# Fitting a minibinder to the basic helical surface of uS15

A surface rich in arginine and lysine poses an awkward chemical problem. These side chains end in positive charges that attract carboxylates, but they also have hydrocarbon stems that can pack against nonpolar groups. When leucine and isoleucine lie among them, a binder must offer charge and hydrophobic surface within a few ångströms of each other. Such a site is found on the small ribosomal subunit protein uS15 from Thermosynechococcus vestitus, the target here.

Target sequence: MALQHDVKQEIINTYQIHGTDTGSTDVQVAILTERIKQLSEHLKVNKKDHASRRGLLKIIGRRKRLLAYLYRHDPQRYQQLIERLGIRG

Starting minibinder sequence: PPELSVEEYVQRLLEIARTAESEEEARARGEALLREILSLFPAEDLVDAIILIFLNPNPTEEEVKGNETQVMFIELFEELLEEAAQ

Folding the sequences together gives this model.
Amino acid sequence: MALQHDVKQEIINTYQIHGTDTGSTDVQVAILTERIKQLSEHLKVNKKDHASRRGLLKIIGRRKRLLAYLYRHDPQRYQQLIERLGIRG
Amino acid sequence: PPELSVEEYVQRLLEIARTAESEEEARARGEALLREILSLFPAEDLVDAIILIFLNPNPTEEEVKGNETQVMFIELFEELLEEAAQ
Repeated sequence: MALQHDVKQEIINTYQIHGTDTGSTDVQVAILTERIKQLSEHLKVNKKDHASRRGLLKIIGRRKRLLAYLYRHDPQRYQQLIERLGIRG
Repeated sequence: PPELSVEEYVQRLLEIARTAESEEEARARGEALLREILSLFPAEDLVDAIILIFLNPNPTEEEVKGNETQVMFIELFEELLEEAAQ
């Protein structure tokens, strides 16, 4: 399930940072977090959509990979990002 | 009927990710456990359990350290599903 253009653009505007690798990672994690949210809601209604369910599993893995990268390179930024996204709830 | 739920089996995958001393150990133990789960449960139940448990809303420092191993387990699971579809 692809994000709507205006939602994706808002995430980019909110999380974009001046050309650092960790800034690019923040945007990707934020986009993946919104995709996970929307895909999870989709699957509550469409329980037999196994292709989307497999896709959800893949984007969960991709986000985990990016979060591990961020933690290794900038733990303070990792902490700020997960707080901002509500992942630590 | 299995003694553990599919969710309890997936929690054991997380424990491997936290405790294995090498990637080689984690891969071997993880693959063996995934094959066991697939012998006991429909693949769809395992997918749902992985989604539920690996999408932990409160990642700790310890959980972040295990993320790469969890990704490897997702990849192993996908390989096993493709193997079974043959």

The binder has 86 residues and meets the target mainly through its third and fourth helices. All structures and binding effects below are model predictions, and experiments might tell a different story. Each design is made from, and compared with, the parent sequence, meaning the best one found up to that point. Substitutions always refer to the binder.

## Around target Lys64 and Arg65

The first design combines F54Y in helix 3 with N67F in helix 4, and the pair is predicted to improve binding. Binder Phe54 packs against target Lys64 and makes a backbone hydrogen bond to it. Tyrosine packs against both Lys64 and target Ile60, although the hydrogen bond is not seen in this particular model. At position 67, asparagine touches Lys64 and hydrogen-bonds to its backbone, whereas phenylalanine lies against Lys64 and target Leu67. Farther away, binder Leu81 loosens its contact with target Arg54.

Both rings reach additional nonpolar surface, which plausibly accounts for the gain, but neither substitution can be credited separately. Both enter the parent sequence.

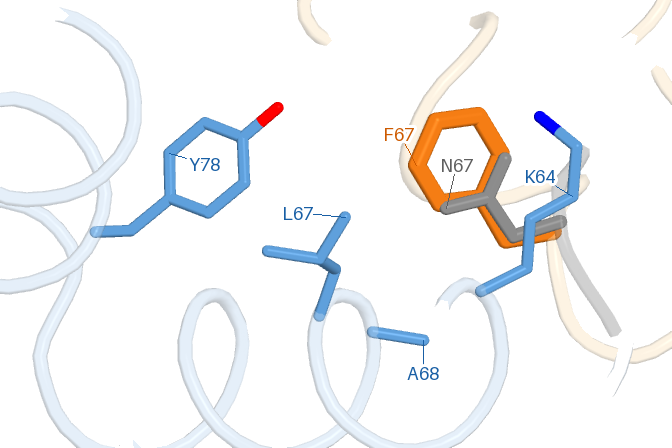
The N67F substitution beside target Lys64, Leu67, Ala68 and Tyr78, with the old side chain in gray, the new one in orange and target residues in blue. Throughout, dashed lines are the polar contacts of just the one model drawn; the text follows the consensus of the predictions, so the two can differ.

Next comes E75F in helix 4, for which the predicted effect is negative. Binder Glu75 forms a salt bridge with target Arg65, while the phenylalanine only grazes that arginine. Binder Ile51 also loses its packing against target Arg53. An aromatic ring can stack on a guanidinium group, but this one finds little to rest on, and the substitution is not kept.

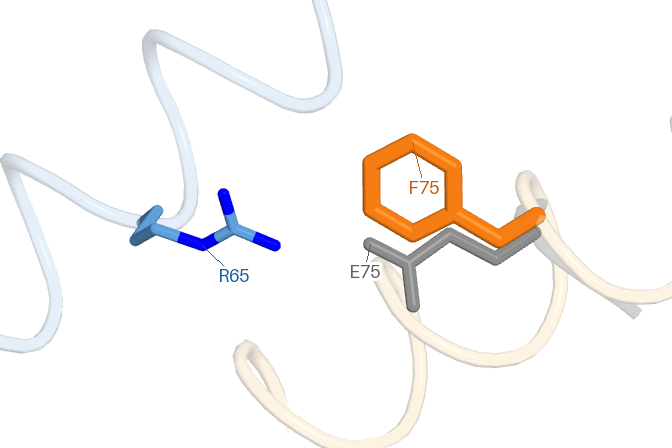
The E75F substitution beside target Arg65.

At the same position, E75G leaves predicted binding essentially unchanged. Glycine makes no lasting contact with the target, so the salt bridge is again absent, as is the contact of Ile51 with Arg53. Binder Phe67 gains target Ala68, while binder Val64 and Lys65 lose their packing against target Tyr78 and Tyr71, respectively.

This changes how E75F should be read. Since glycine gives up the same salt bridge without a clear cost, the penalty for phenylalanine more likely comes from a bulky, poorly accommodated ring. The parent sequence retains Glu75.

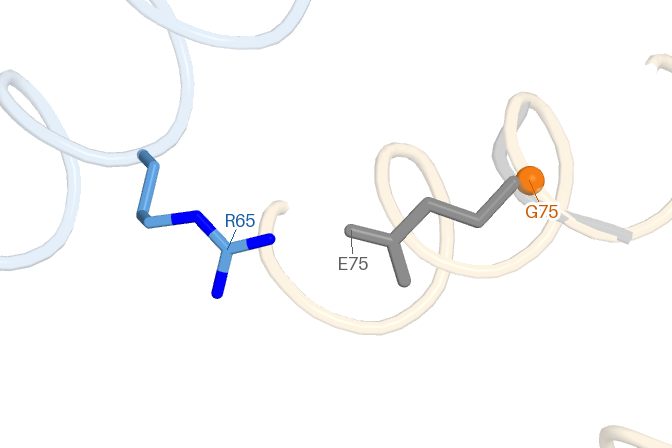
The E75G substitution beside target Arg65.

## Around target His50 and Arg54

L81Q, near the end of helix 4, is predicted to improve binding. Binder Leu81 makes only glancing contact with target Arg54, whereas glutamine forms a hydrogen bond to it. Binder Phe77 now packs against Arg54 as well, and binder Val47 against target Leu57, although binder Lys65 no longer rests on target Tyr71.

An amide oxygen is a natural acceptor for a guanidinium group. The likely benefit is that an underused hydrophobic side chain gives way to a polar partner, perhaps helped by the extra packing nearby. Gln81 is carried forward.

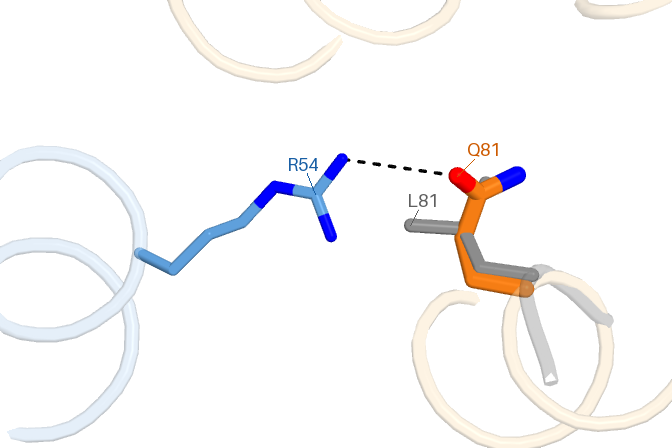
The L81Q substitution beside target Arg54.

For E44L in helix 3, the predicted effect is strongly negative. In the parent sequence, binder Glu44 packs against target His50 and forms a salt bridge with target Arg54. The leucine design yields no reliable bound structure, so its contacts cannot be described. Leucine cannot pair with a charge, and removing a carboxylate from this basic corner is a reasonable explanation for the loss. Glu44 stays.

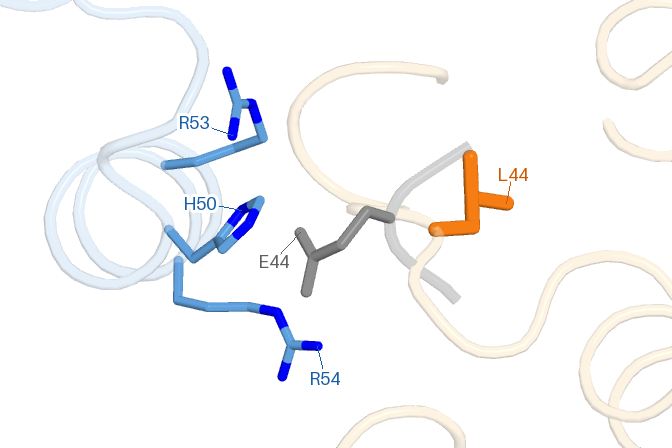
The E44L substitution, overlaid on the parent's pose, with target His50, Arg53 and Arg54.

## The stretch from target Ile60 to Arg72

Shortening an acidic side chain in helix 4 with E68D has no appreciable predicted effect. Binder Glu68 forms a salt bridge with target Arg72, and aspartate preserves it while also pairing with target Arg65. The additional ion pair brings no evident advantage, possibly because charges at a protein surface are already well stabilized by water. Either acid appears acceptable, and the parent sequence keeps glutamate.

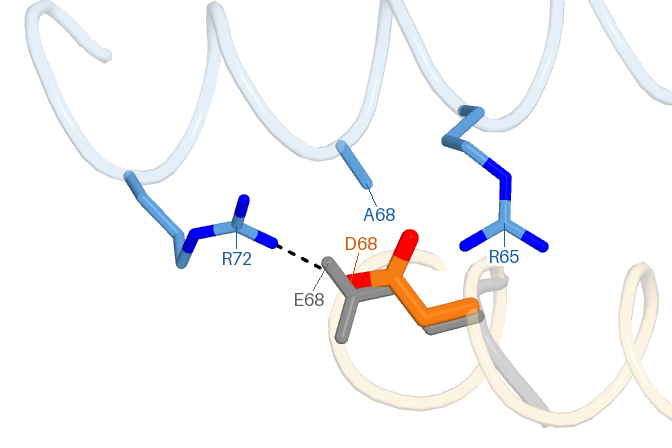
The E68D substitution with target Arg65, Ala68 and Arg72.

Y54W enlarges the aromatic residue in helix 3 and is predicted to impair binding severely. In the current parent model, binder Tyr54 packs against target Ile60 and Lys64 and makes a backbone hydrogen bond to Lys64. Tryptophan retains the hydrogen bond but loses the packing. Around target Arg54, binder Gln81 gains a packing contact and binder Val47 loses one.

Phenylalanine and tyrosine both fit against Lys64, so the broader indole probably has the wrong shape for the available space. A larger ring does not necessarily bury more surface, and Tyr54 is retained.

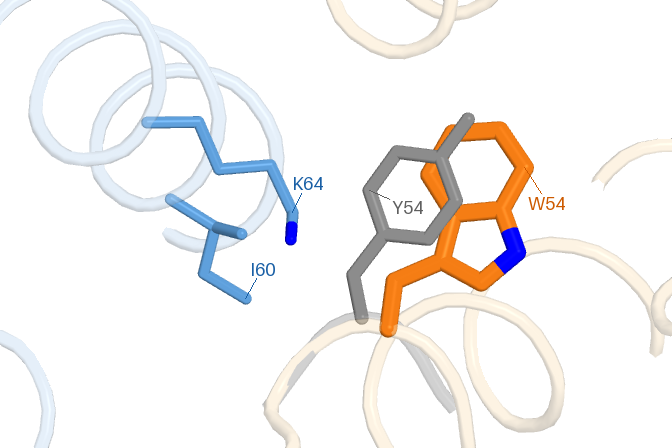
The Y54W substitution with target Ile60 and Lys64.

The design carrying V71D, in helix 4, is also predicted to impair binding, though less sharply. Binder Val71 packs against target Gly61, Lys64 and Arg65. Aspartate still touches Gly61 and Arg65 and adds a salt bridge to the latter, but it no longer packs against Lys64. Elsewhere, binder Pro57 gains contact with target Arg88 and binder Glu68 with Arg65, while Val47 loses Arg54.

Because glycine has no side chain, whatever sits over Gly61 comes close to the target's helical backbone. Stripping water from a carboxylate in that setting probably costs more than the salt bridge repays. Valine remains in place.

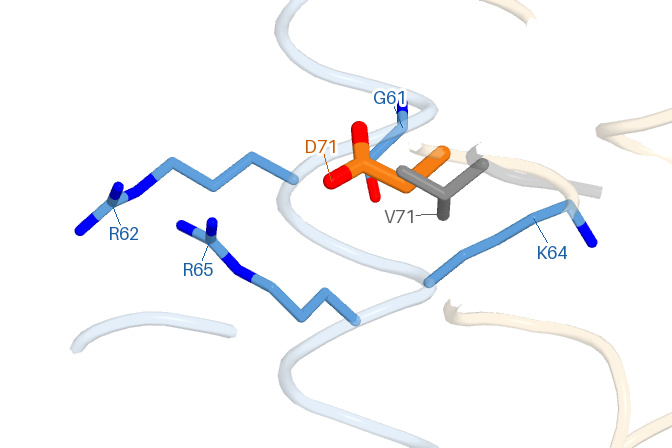
The V71D substitution with target Gly61, Arg62, Lys64 and Arg65.

When F67D and I74V are introduced together in helix 4, the predicted effect is large and negative. In the parent model, binder Phe67 covers target Lys64, Leu67 and Ala68, and binder Ile74 packs against target Leu57. No dependable arrangement of the complex emerges for the new design. Aspartate would put a charge against a largely nonpolar patch, and valine would shorten the reach toward Leu57. Either or both could be responsible, and neither is adopted.

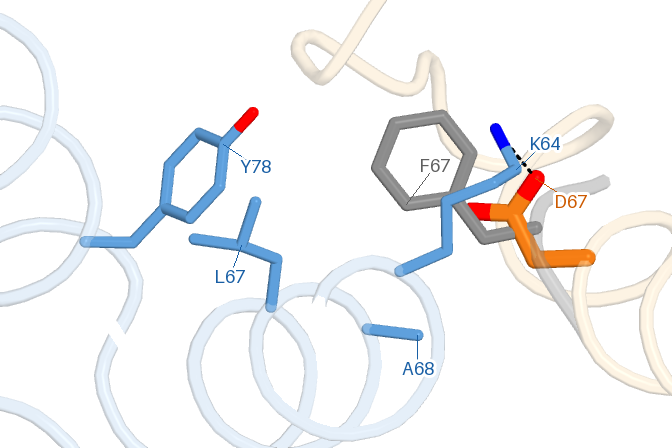
The F67D substitution with target Lys64, Leu67, Ala68 and Tyr78.

## The target Leu57 patch and the interface margins

I50E, in helix 3, is predicted to impair binding greatly. Binder Ile50 packs against target Leu57, and with glutamate in its place the complex cannot be modelled with confidence. Although target Arg54 is in the neighborhood, the direct partner of this position is a leucine, which offers a carboxylate nothing in exchange for lost water. That mismatch is the probable cause, and the substitution is discarded.

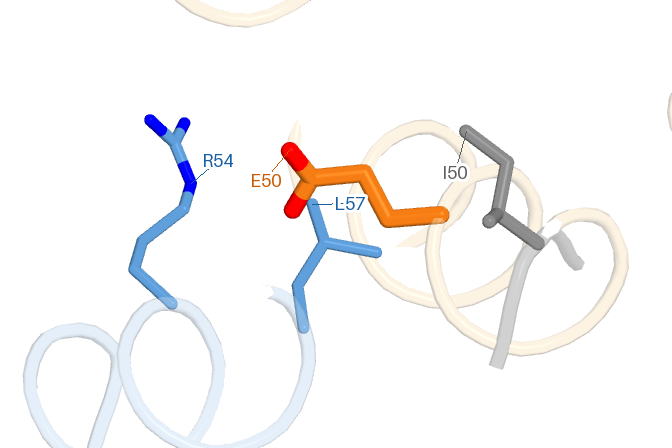
The I50E substitution, overlaid on the parent's pose, with target Arg54 and Leu57.

With I50M at the same position, the predicted effect is positive. Methionine packs against target Leu57 just as isoleucine does, but the surrounding contacts shift: binder Ile51 now reaches Leu57, and binder Phe77 no longer does. The contacts alone do not establish why this is better, though a flexible, unbranched side chain may let the hydrophobic cluster settle more comfortably. Taken with I50E, the result suggests that position 50 should be nonpolar. Met50 joins the parent sequence.

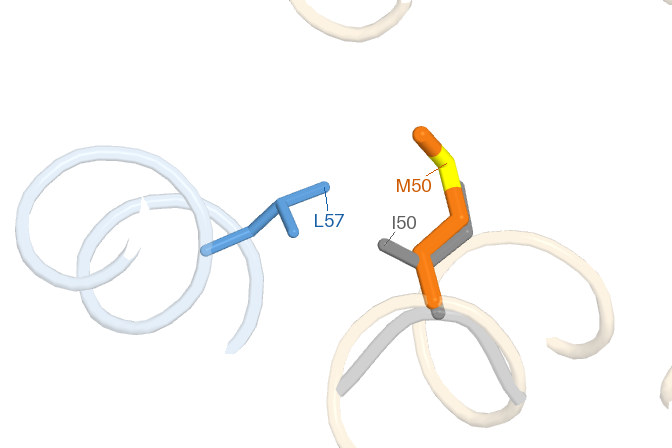
The I50M substitution beside target Leu57.

Pairing I51V in helix 3 with E61P in helix 4 makes little difference to predicted binding. Binder Ile51 packs against target Arg53, Leu56, Leu57 and Ile60. Valine, shorter by one carbon, lets go of the arginine but keeps the hydrophobic partners. Binder Glu61 packs against target Tyr71, which proline scarcely reaches. The parent sequence is unchanged, and this design alone cannot tell us whether both substitutions are harmless or whether their effects cancel.

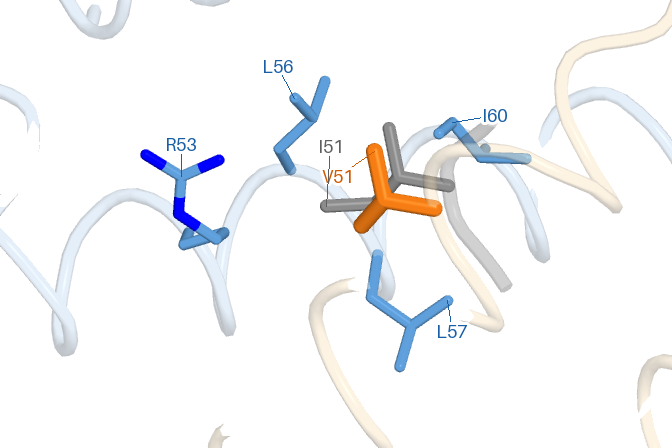
The I51V substitution, from the design that also carries E61P, with target Arg53, Leu56, Leu57 and Ile60.

On its own, I51V is likewise predicted to be neutral. Valine again packs against target Leu56, Leu57 and Ile60 without touching Arg53. The arginine contact thus seems dispensable at this position, at least while a β-branched side chain covers the hydrophobic patch. With no gain to carry forward, Ile51 stays.

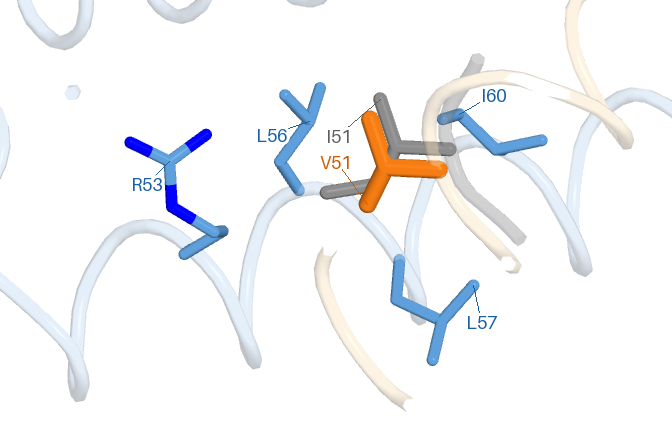
The I51V substitution alone, with target Arg53, Leu56, Leu57 and Ile60.

Another design combines Q11E in helix 1 with N58E in the loop between helices 3 and 4, and predicted binding stays about level. Neither glutamine nor glutamate at position 11 makes a persistent contact with the target. Binder Asn58 brushes target Arg88, and glutamate packs against it more fully but forms no salt bridge. Simply adding negative charge to the binder appears to achieve little at these positions, and neither substitution is retained.

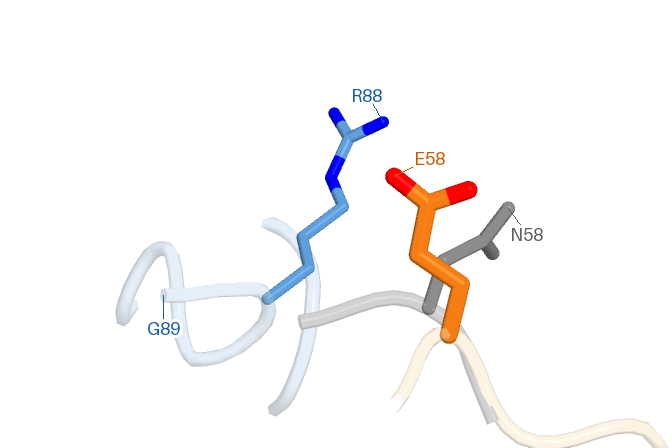
The N58E substitution with target Arg88 and Gly89.

E61P by itself has a negligible predicted effect. The packing of binder Glu61 against target Tyr71 again dwindles to a slight touch. Position 61 lies at the beginning of helix 4, where proline is often tolerated because the backbone amide is not needed for a helical hydrogen bond. This marginal contact seems to contribute little, and the parent sequence keeps Glu61.

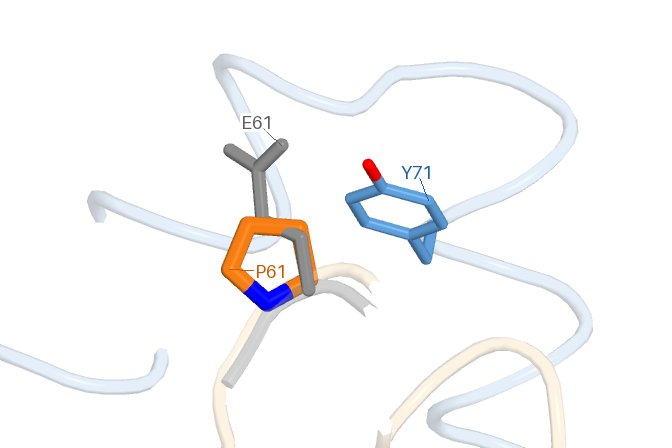
The E61P substitution beside target Tyr71.

For I51M, the predicted effect is strongly negative. Methionine touches the same target residues as isoleucine, namely Arg53, Leu56, Leu57 and Ile60, while binder Leu55 loses its packing against target Ile36. So small a change in contacts does not readily explain so large a penalty. Since valine is tolerated, one possibility is that position 51 needs a compact, β-branched shape, and that the longer methionine disturbs the fit around it. The substitution is not kept.

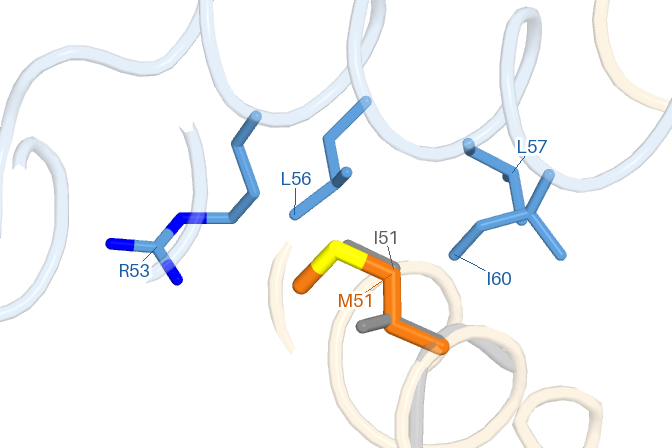
The I51M substitution with target Arg53, Leu56, Leu57 and Ile60.

## The assembled interface

The best design carries I50M, F54Y, N67F and L81Q. It is predicted to bind far better than the starting minibinder, and its interface is modelled with confidence.

Final minibinder sequence: PPELSVEEYVQRLLEIARTAESEEEARARGEALLREILSLFPAEDLVDAMILIYLNPNPTEEEVKGFETQVMFIELFEELQEEAAQ

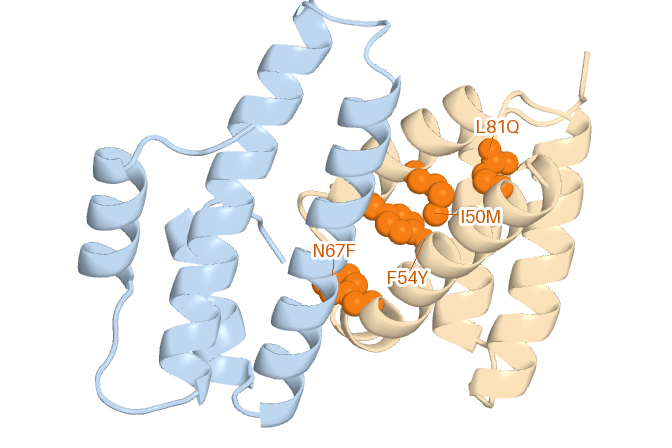
The complete final complex, with the target in pale blue, the binder in pale orange and side chains that differ from the start shown as orange spheres.

## What this target wants from a binder

The predictions favor a closely fitted nonpolar center over target Leu56, Leu57, Ile60 and Gly61. On the binder, this means methionine at position 50, isoleucine or valine at 51, and valine at 71, with Leu55 and Ile74 completing the modelled patch. Tyr54 and Phe67, favored as a pair, pack against target Lys64 and its hydrophobic neighbors.

At the end of the site near target His50 and Arg54, the predictions favor polar partners, with glutamate at binder position 44 and glutamine at 81. Other polar positions appear more forgiving: 68 accepts either acid, 75 can give up its salt bridge, and 61 tolerates proline. Binder Asp48 and Glu78 pair with target Arg53 and Lys58 in the final model, but their importance is untested.

The models argue against acids at positions 50 and 71, leucine at 44, and the combination of Asp67 with Val74. They also disfavor tryptophan at 54, methionine at 51 and phenylalanine at 75. Basic as this surface is, an extra salt bridge is not enough to improve predicted binding, and each side chain must suit the shape and polarity of the spot it covers.